# Mutational analysis of an antibody Fv designed against a cysteine-rich secretory protein

The starting design was an antibody Fv set against a cysteine-rich secretory protein family member from Paracoccaceae, or possibly one domain of it. All structures and binding outcomes described here were computational predictions, not measurements. Residues are numbered sequentially along each chain, without an antibody numbering scheme.

Target sequence: MLKQVLAGIFVAAMSLGATSVDANSARDVAQLTNTYRANHGLPPLKVSSLLERVAAKHGKDMYRHGYFSHKGSDGSRVSQRARRSGYRYCYIAENIAMGHRSPNEVLKGWINSRPHRKTLLTKNAAEIGVIREKGDIWVMVVGQPGC

Starting design: VH: QVQLVQSGAEVKKPGSSVKVSCKASGGNIFEYPISWVRQAPGQGLEWMGWIDPSLFGFNYAQKFQGRVIITADESSNTAYMELNSLKSEDTAVYYCAKGANLYSDDGGYSTNFVLSIWGQGTMVTVSS VL: DIVLTQTPLSLPVSLGDQASISCRSSQSLLYGRRYNGLHWYLQKPGQSPKLLIYKVSNRFSGVPDRFSGSGSGTDFTLKISRVEAEDLGVYFCSQDGRLFRVTFGAGTKLELK

This is the structural model for those sequences.
Amino acid sequence: MLKQVLAGIFVAAMSLGATSVDANSARDVAQLTNTYRANHGLPPLKVSSLLERVAAKHGKDMYRHGYFSHKGSDGSRVSQRARRSGYRYCYIAENIAMGHRSPNEVLKGWINSRPHRKTLLTKNAAEIGVIREKGDIWVMVVGQPGC
Amino acid sequence: QVQLVQSGAEVKKPGSSVKVSCKASGGNIFEYPISWVRQAPGQGLEWMGWIDPSLFGFNYAQKFQGRVIITADESSNTAYMELNSLKSEDTAVYYCAKGANLYSDDGGYSTNFVLSIWGQGTMVTVSS
Amino acid sequence: DIVLTQTPLSLPVSLGDQASISCRSSQSLLYGRRYNGLHWYLQKPGQSPKLLIYKVSNRFSGVPDRFSGSGSGTDFTLKISRVEAEDLGVYFCSQDGRLFRVTFGAGTKLELK
């Protein structure tokens, strides 16, 4: 009884509290990224719905066409995809991942990879968009708007 | 030219685990995906999974989900395949194989799972 | 998972014969308009497999032009215009289509009559 009541409360608290990291949530990756940045003295990245859309289009393209690459099925890179979506950037960068089922696994793995860690800790970005697509595909795009 | 050299043959008891290594030379293992494929004696090829360290991706065949762990270590330039809860039907030669980024005219995207270079294989025998 | 069915499973030949091996996929490998993820490998006796053909019809480096691949969608063919002794072994098709999971056909053993 207490475990089931605590499980009900715990599920609500996990959904609302800092200890409730949802393994399937792209917004949790954005939050974990900002926690990691704060630990390195960097300002948080603001979630951008436009960058989420940029990420989502690439994630869907990868799932639909059965490939895993920064290069889209049409040959595009994140810079071209961002421009097509109306994101005028001074800086743009992308991390992808596949097969990981939790935000913590994704973030930890990116931290332990120098190129991916560089994207997480960039001083050149102000905004972030993260999406989890079918097939356990994760796409993170960071950018500096206003150019 | 990249070469893949695997660890030596192993004899294991049922219920145990095996960890096979695949060391790259002539290239950096973090620059391309690595697949693991096994072949039981007299049988065909069975893909187990892959890892792409450069893009931070992996996937496993459904049959091995929950039993296989594929990893890569940049400092040793080595990929690993660990198979847990071994059964006699896991007796096979285990291969690592390097993916290639090969274009065709029809898309302009890479094919990460075309297995261009194969290791020599590692015989794993599971018997009591 | 996508099932690949190879026929025949055994193909006895004489040297100099033309050989043809079929691979049929349980689902189309032409996802969208741009991609056929069908590949061919040869495993000679006592050796690791080697890549022959990628993306249906592209010969890998060093593969003789007597090897050709064709097909689309669900039906694919590997042809050898004149079989040589070095071509003997087991041929596998593979696919890397949806969900980034690779599957292989059961193999076709090319052997002398």

The heavy chain's CDR-H2 lay along the target segment from Ile96 to His100, with heavy Phe56 and Phe58 hydrogen-bonded through their backbones to target Met98. CDR-H3 met the target loop running from Tyr67 to Ser73. The light chain reached the helix carrying target Tyr63 and Arg64, and light Phe100 rested against target Gly66, Tyr67, Phe68, Met98 and Ile137.

1. Heavy W50A removed a CDR-H2 indole that lay against target Phe68 and Met98. Predicted affinity decreased sharply relative to the starting design, and the mutation was dropped. The mutant could not be placed reliably on the target. Alanine probably left a cavity beside these hydrophobic residues, and may also have deprived the loop of support.

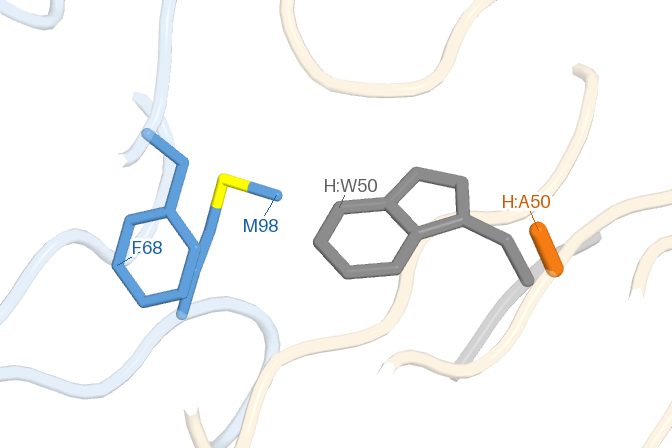
Heavy W50A with target Phe68 and Met98, showing the old side chain in gray, the new one in orange and the target's residues in blue. These views use one predicted model apiece and draw its polar contacts as dashes; only those that persist from model to model count as bonds in the text.

2. Heavy F56V replaced a CDR-H2 ring that touched target Ala97, His100, Gly109 and Trp110. The mutation appeared to improve modelled binding, and the mutant became the best design so far. Valine kept the backbone bond to target Met98 and the other contacts except His100, and it gained target His116. A compact hydrophobic side chain probably fitted more easily between the target's strand and helix.

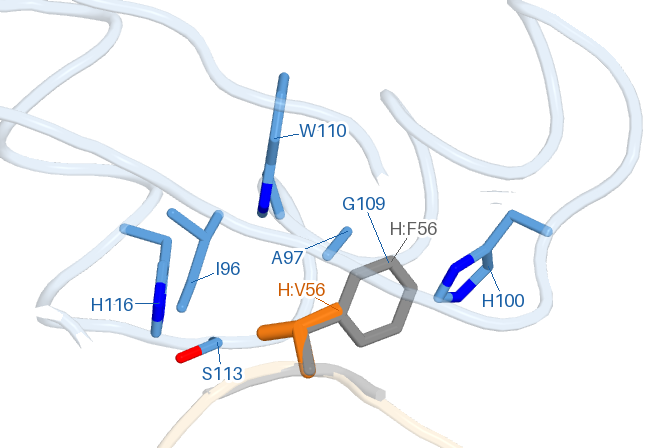
Heavy F56V among target Ile96, Ala97, His100, Gly109, Trp110, Ser113 and His116.

3. Heavy S54K lengthened a CDR-H2 residue that only grazed target His116, and gave it a positive charge. The mutant was predicted to perform better than the best design so far, and Lys54 was carried forward. Lysine made no firmer contact than serine had, so the contacts did not explain the gain.

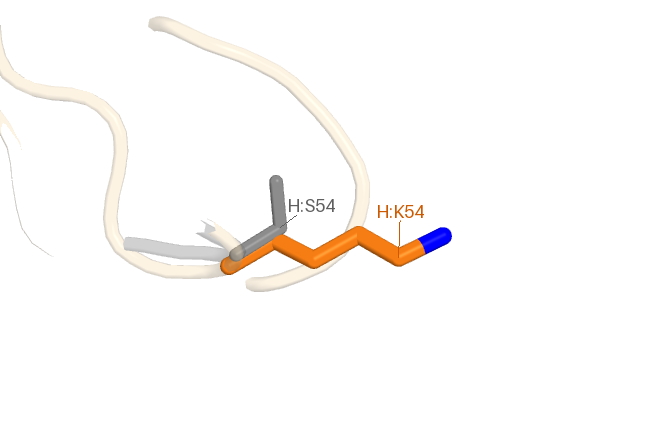
Heavy S54K, with no target residue near enough to be drawn.

4. Heavy K54L exchanged that lysine, still at the fringe of target His116, for a hydrophobic residue. Under K54L, predicted binding was worse, and lysine stayed. Leucine likewise only brushed the histidine, and presumably found little surface against which to bury itself.

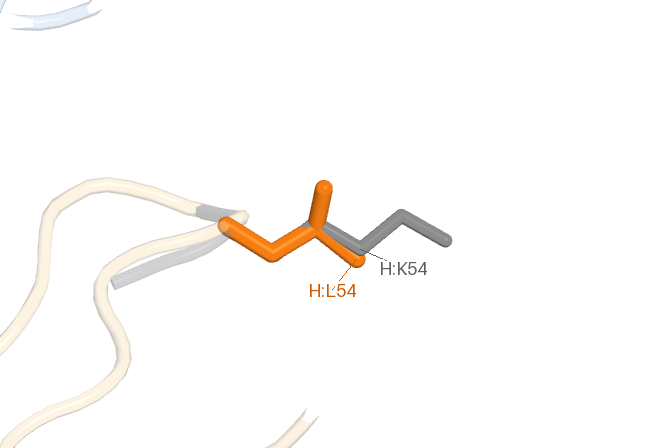
Heavy K54L, with no target residue within drawing distance.

5. Heavy K54Q put a neutral, polar side chain in place of the same peripheral lysine. For this mutant, computed affinity declined, and lysine was again retained. The marginal contact with target His116 was unchanged. Since lysine surpassed serine, leucine and glutamine, its charge may have mattered more than polarity or size, although no charged partner was evident.

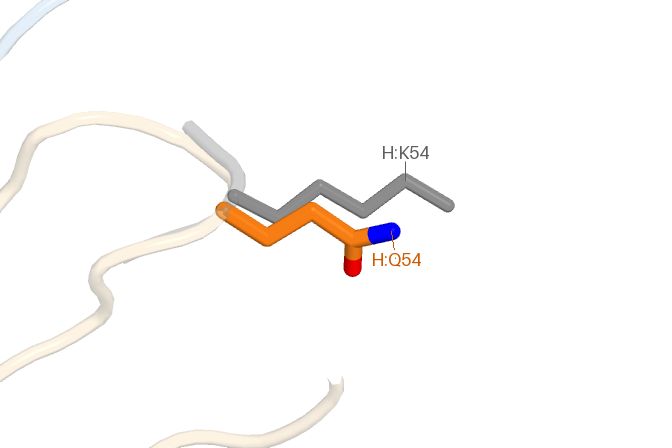
Heavy K54Q, shown without target residues because none lay close enough.

6. Heavy F30R, heavy F113L and light Y31N were introduced together. Neither phenylalanine, in CDR-H1 and CDR-H3 respectively, had a persistent target contact, while light Tyr31 in CDR-L1 by now leaned on target His65. With the best design so far as the baseline, the combination raised predicted affinity, and all three were kept. Light Asn31 hydrogen-bonded to the backbone of target His65, whereas the new heavy residues stayed out of steady contact. Elsewhere, heavy Asp106 engaged target Lys71 through a salt bridge, a backbone hydrogen bond and packing. Heavy Tyr109 lost target Ser73, light Leu99 lost target Tyr63, and light Phe100 lost target Tyr67. The new polar interactions plausibly outweighed these losses, but no single mutation could be credited.

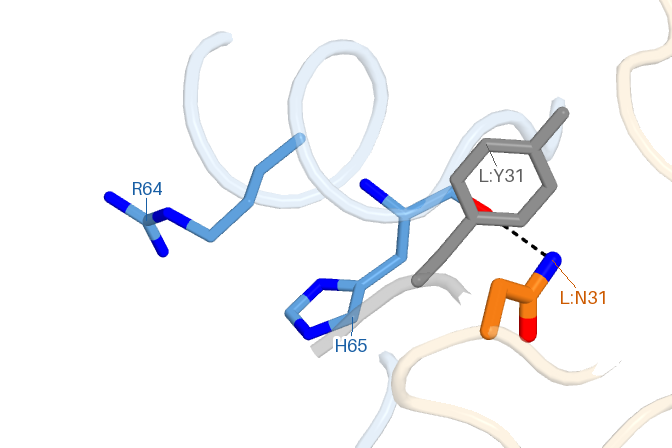
Light Y31N beside target Arg64 and His65.

7. Heavy T111S removed a methyl group from a CDR-H3 residue whose backbone was hydrogen-bonded to that of target Phe68. Predicted affinity fell far below that of the best design so far, and threonine was retained. The binder shifted, heavy Ser111 made no lasting contact, and heavy Asp106 parted from target Lys71, although light Phe100 gained target Tyr67 and Phe68. Serine has the same backbone groups, so threonine's branching probably served to hold the loop in a shape that presented them.

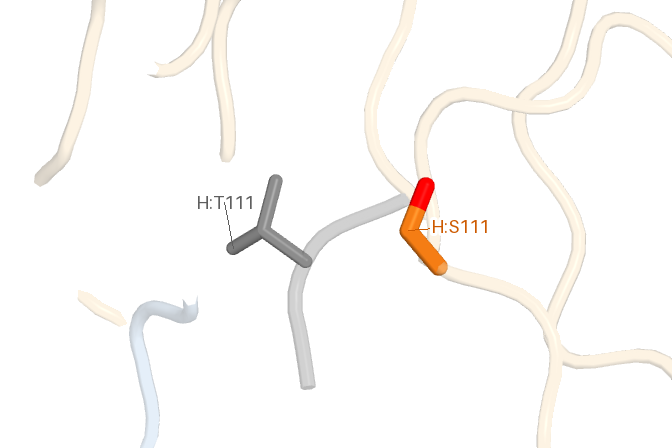
Heavy T111S, with the old binder laid onto the new pose and no target residue close enough to draw.

8. Heavy G108I and Y109K in CDR-H3 were combined with light L99I in CDR-L3. Heavy Gly108 had skirted target Lys71 and Arg77, heavy Tyr109 had formed a backbone hydrogen bond with target Ser69, and light Leu99 had rested on target Tyr67. The set appeared to impair modelled binding severely and was discarded. None of the new residues held a steady contact, and heavy Asp106 lost target Lys71. Isoleucine may have restricted a turn that needed glycine, or lysine may have been repelled by the nearby basic residues, but the effects could not be separated.

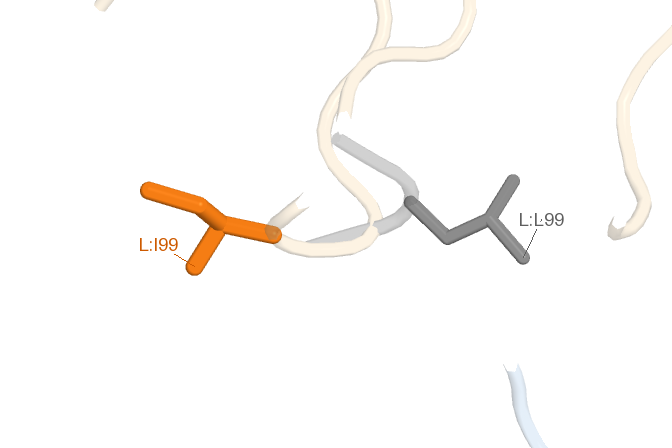
Light L99I, with the old binder overlaid on the new pose and no target residue near enough to show.

9. Heavy F58Y added a hydroxyl to the CDR-H2 ring lying against target Gly99 and His100. The mutant was predicted to perform worse than the best design so far, so phenylalanine remained. Tyrosine kept those contacts and the backbone bond to target Met98, and added a hydrogen bond to the backbone of target Gly99. However, heavy Asp106 lost its backbone bond to target Lys71, and light Arg33 lost target Ser73. Accommodating the hydroxyl may have cost more across the interface than it returned locally.

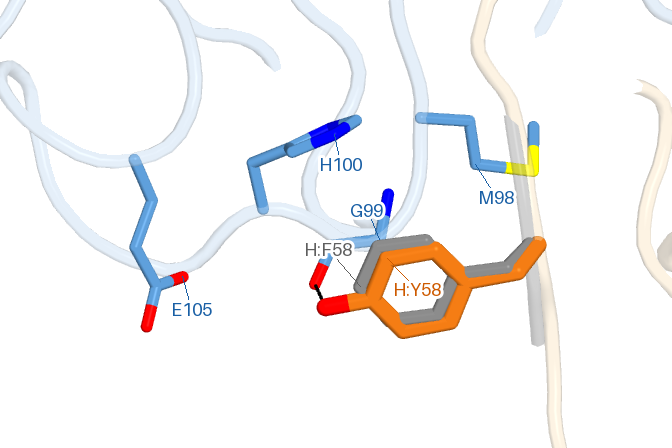
Heavy F58Y with target Met98, Gly99, His100 and Glu105.

10. Light G32P stiffened CDR-L1 at a glycine in glancing contact with target His65. Under G32P, predicted binding was essentially unaffected, and the mutation was not adopted. Proline made no persistent contact, suggesting that neither the glycine's flexibility nor its slight contact contributed much.

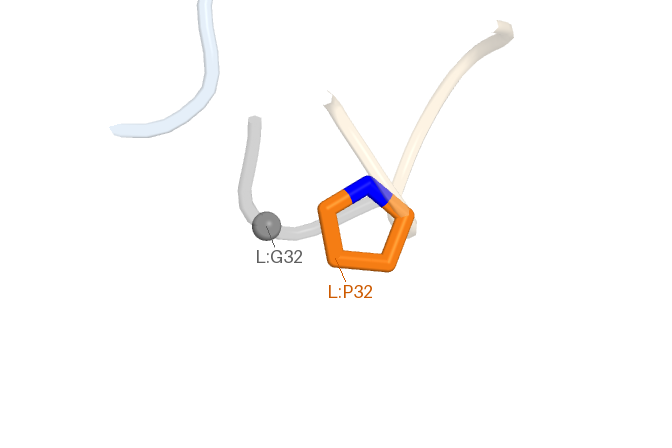
Light G32P, with the old binder laid onto the new pose and no target residue within drawing distance.

11. Heavy F58V, heavy G108Y and light G32F shrank the side chain that lay on target Gly99 and His100, and put rings at the glycines bordering target Lys71 and His65. For this mutant, computed affinity declined steeply, and none was kept. Heavy Val58 retained the Met98 bond and Gly99 but lost His100. Heavy Tyr108 reached target Lys71, and light Phe32 met target His65, Tyr67 and Ser73. Further contacts formed, including heavy Arg30 with target Pro115, but the backbone bond from heavy Asp106 to target Lys71 disappeared, as did the contacts of light Arg33 with target Ser73 and light Phe100 with target Tyr63. The added bulk may have displaced better interactions, though no mutation could be blamed alone.

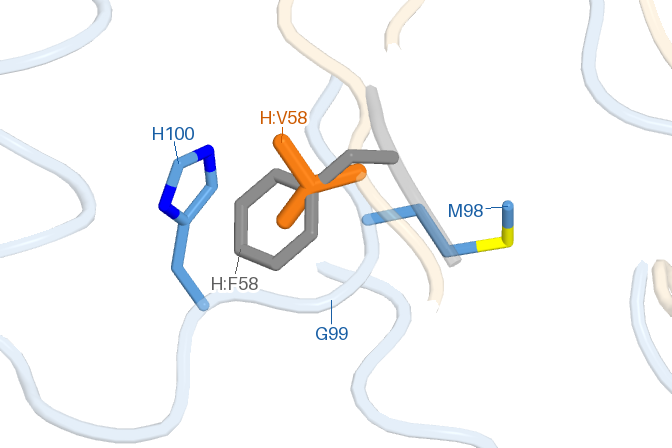
Heavy F58V with target Met98, Gly99 and His100.

12. Heavy L55Q made polar a CDR-H2 side chain nestled against target Phe68 and Ile96. Relative to the best design so far, it greatly lowered predicted affinity, and leucine stayed. Glutamine kept Phe68 and hydrogen-bonded to target His70, but lost Ile96. Despite some added light-chain packing, heavy Ser110 and Thr111 lost their bonds to the backbone of target Phe68, and heavy Asp106 no longer lay against target Lys71. The amide probably suited this hydrophobic patch poorly and unsettled the neighboring CDR-H3.

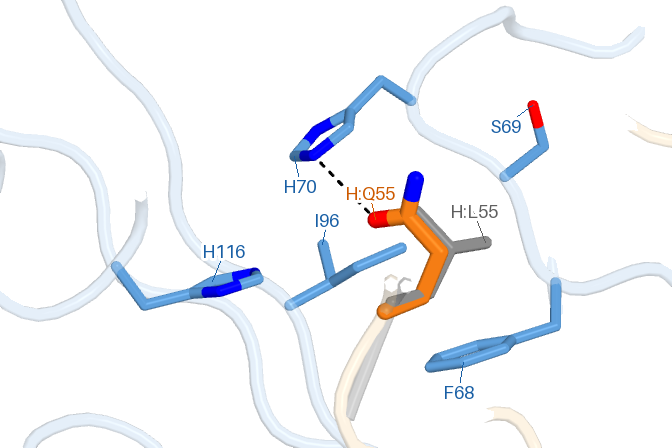
Heavy L55Q among target Phe68, Ser69, His70, Ile96 and His116.

13. Heavy S110T added a methyl group to a CDR-H3 serine hydrogen-bonded to the backbone of target Phe68. Predicted affinity roughly matched that of the best design so far, which kept its serine. Threonine made the same bond, so the hydroxyl common to both was probably what counted.

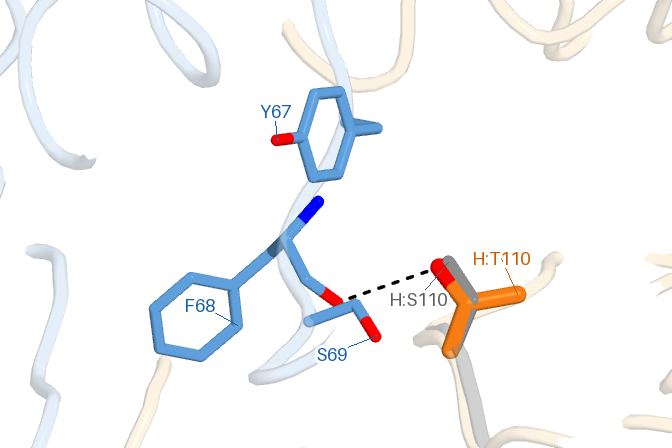
Heavy S110T beside target Tyr67, Phe68 and Ser69.

14. Heavy V56E, G57P and T111L altered CDR-H2 and CDR-H3 together. Val56 had touched target Gly109, Trp110 and His116 while bonding to Met98, Gly57 had grazed target Phe68 and Met98, and Thr111 had paired with the backbone of target Phe68. The combination appeared to weaken modelled binding greatly and was rejected. No dependable arrangement of the complex emerged. A buried charge, a proline amid the backbone pairing and the loss of threonine's branching were all plausible causes, and could not be distinguished.

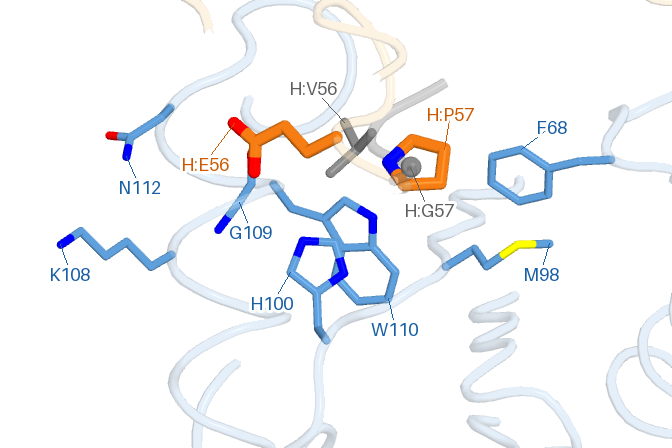
Heavy V56E and G57P, with the mutant laid onto the earlier design's pose near target Phe68, Met98, His100, Gly109 and Trp110.

The best design overall was mutant 6, carrying heavy F30R, S54K, F56V and F113L with light Y31N. It was predicted to bind far better than the starting design, and its interface was modelled with confidence.

Final design: VH: QVQLVQSGAEVKKPGSSVKVSCKASGGNIREYPISWVRQAPGQGLEWMGWIDPKLVGFNYAQKFQGRVIITADESSNTAYMELNSLKSEDTAVYYCAKGANLYSDDGGYSTNLVLSIWGQGTMVTVSS VL: DIVLTQTPLSLPVSLGDQASISCRSSQSLLNGRRYNGLHWYLQKPGQSPKLLIYKVSNRFSGVPDRFSGSGSGTDFTLKISRVEAEDLGVYFCSQDGRLFRVTFGAGTKLELK

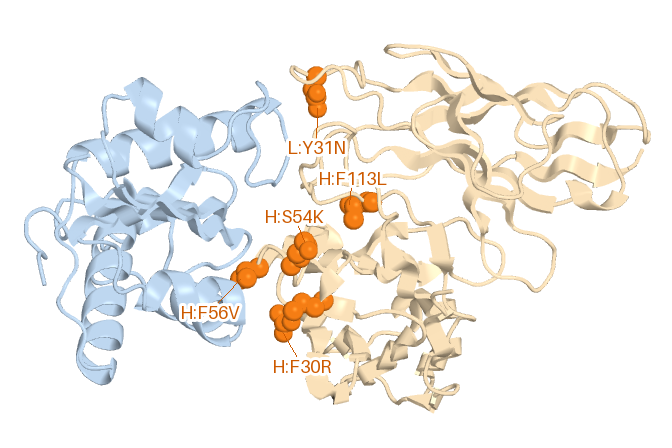
The final complex, with the target in pale blue, the binder in pale orange and side chains that differ from the start as orange spheres.

The predictions favored a hydrophobic CDR-H2 paired through its backbone with target Met98. On the heavy chain, this meant tryptophan at 50 over Met98, leucine at 55 against target Phe68 and Ile96, compact valine at 56 near target Trp110, and phenylalanine at 58 along target Gly99 and His100. Lysine was preferred at the peripheral position 54. The target's Phe68 to Lys71 loop was best met by polar groups: a hydroxyl at heavy 110, the backbones of heavy Tyr109 and Thr111, and the carboxylate of heavy Asp106. On the light chain, Asn31 bonded to target His65, Arg33 and Leu99 covered target Tyr67, and Phe100 spanned target Tyr63, Gly66, Met98 and Ile137. The predictions disfavored alanine at heavy 50, glutamine at 55, tyrosine at 58, serine at 111 and combinations that enlarged Gly108. New local contacts were not expected to help when they came at the expense of CDR-H3's hold on target Phe68 and Lys71.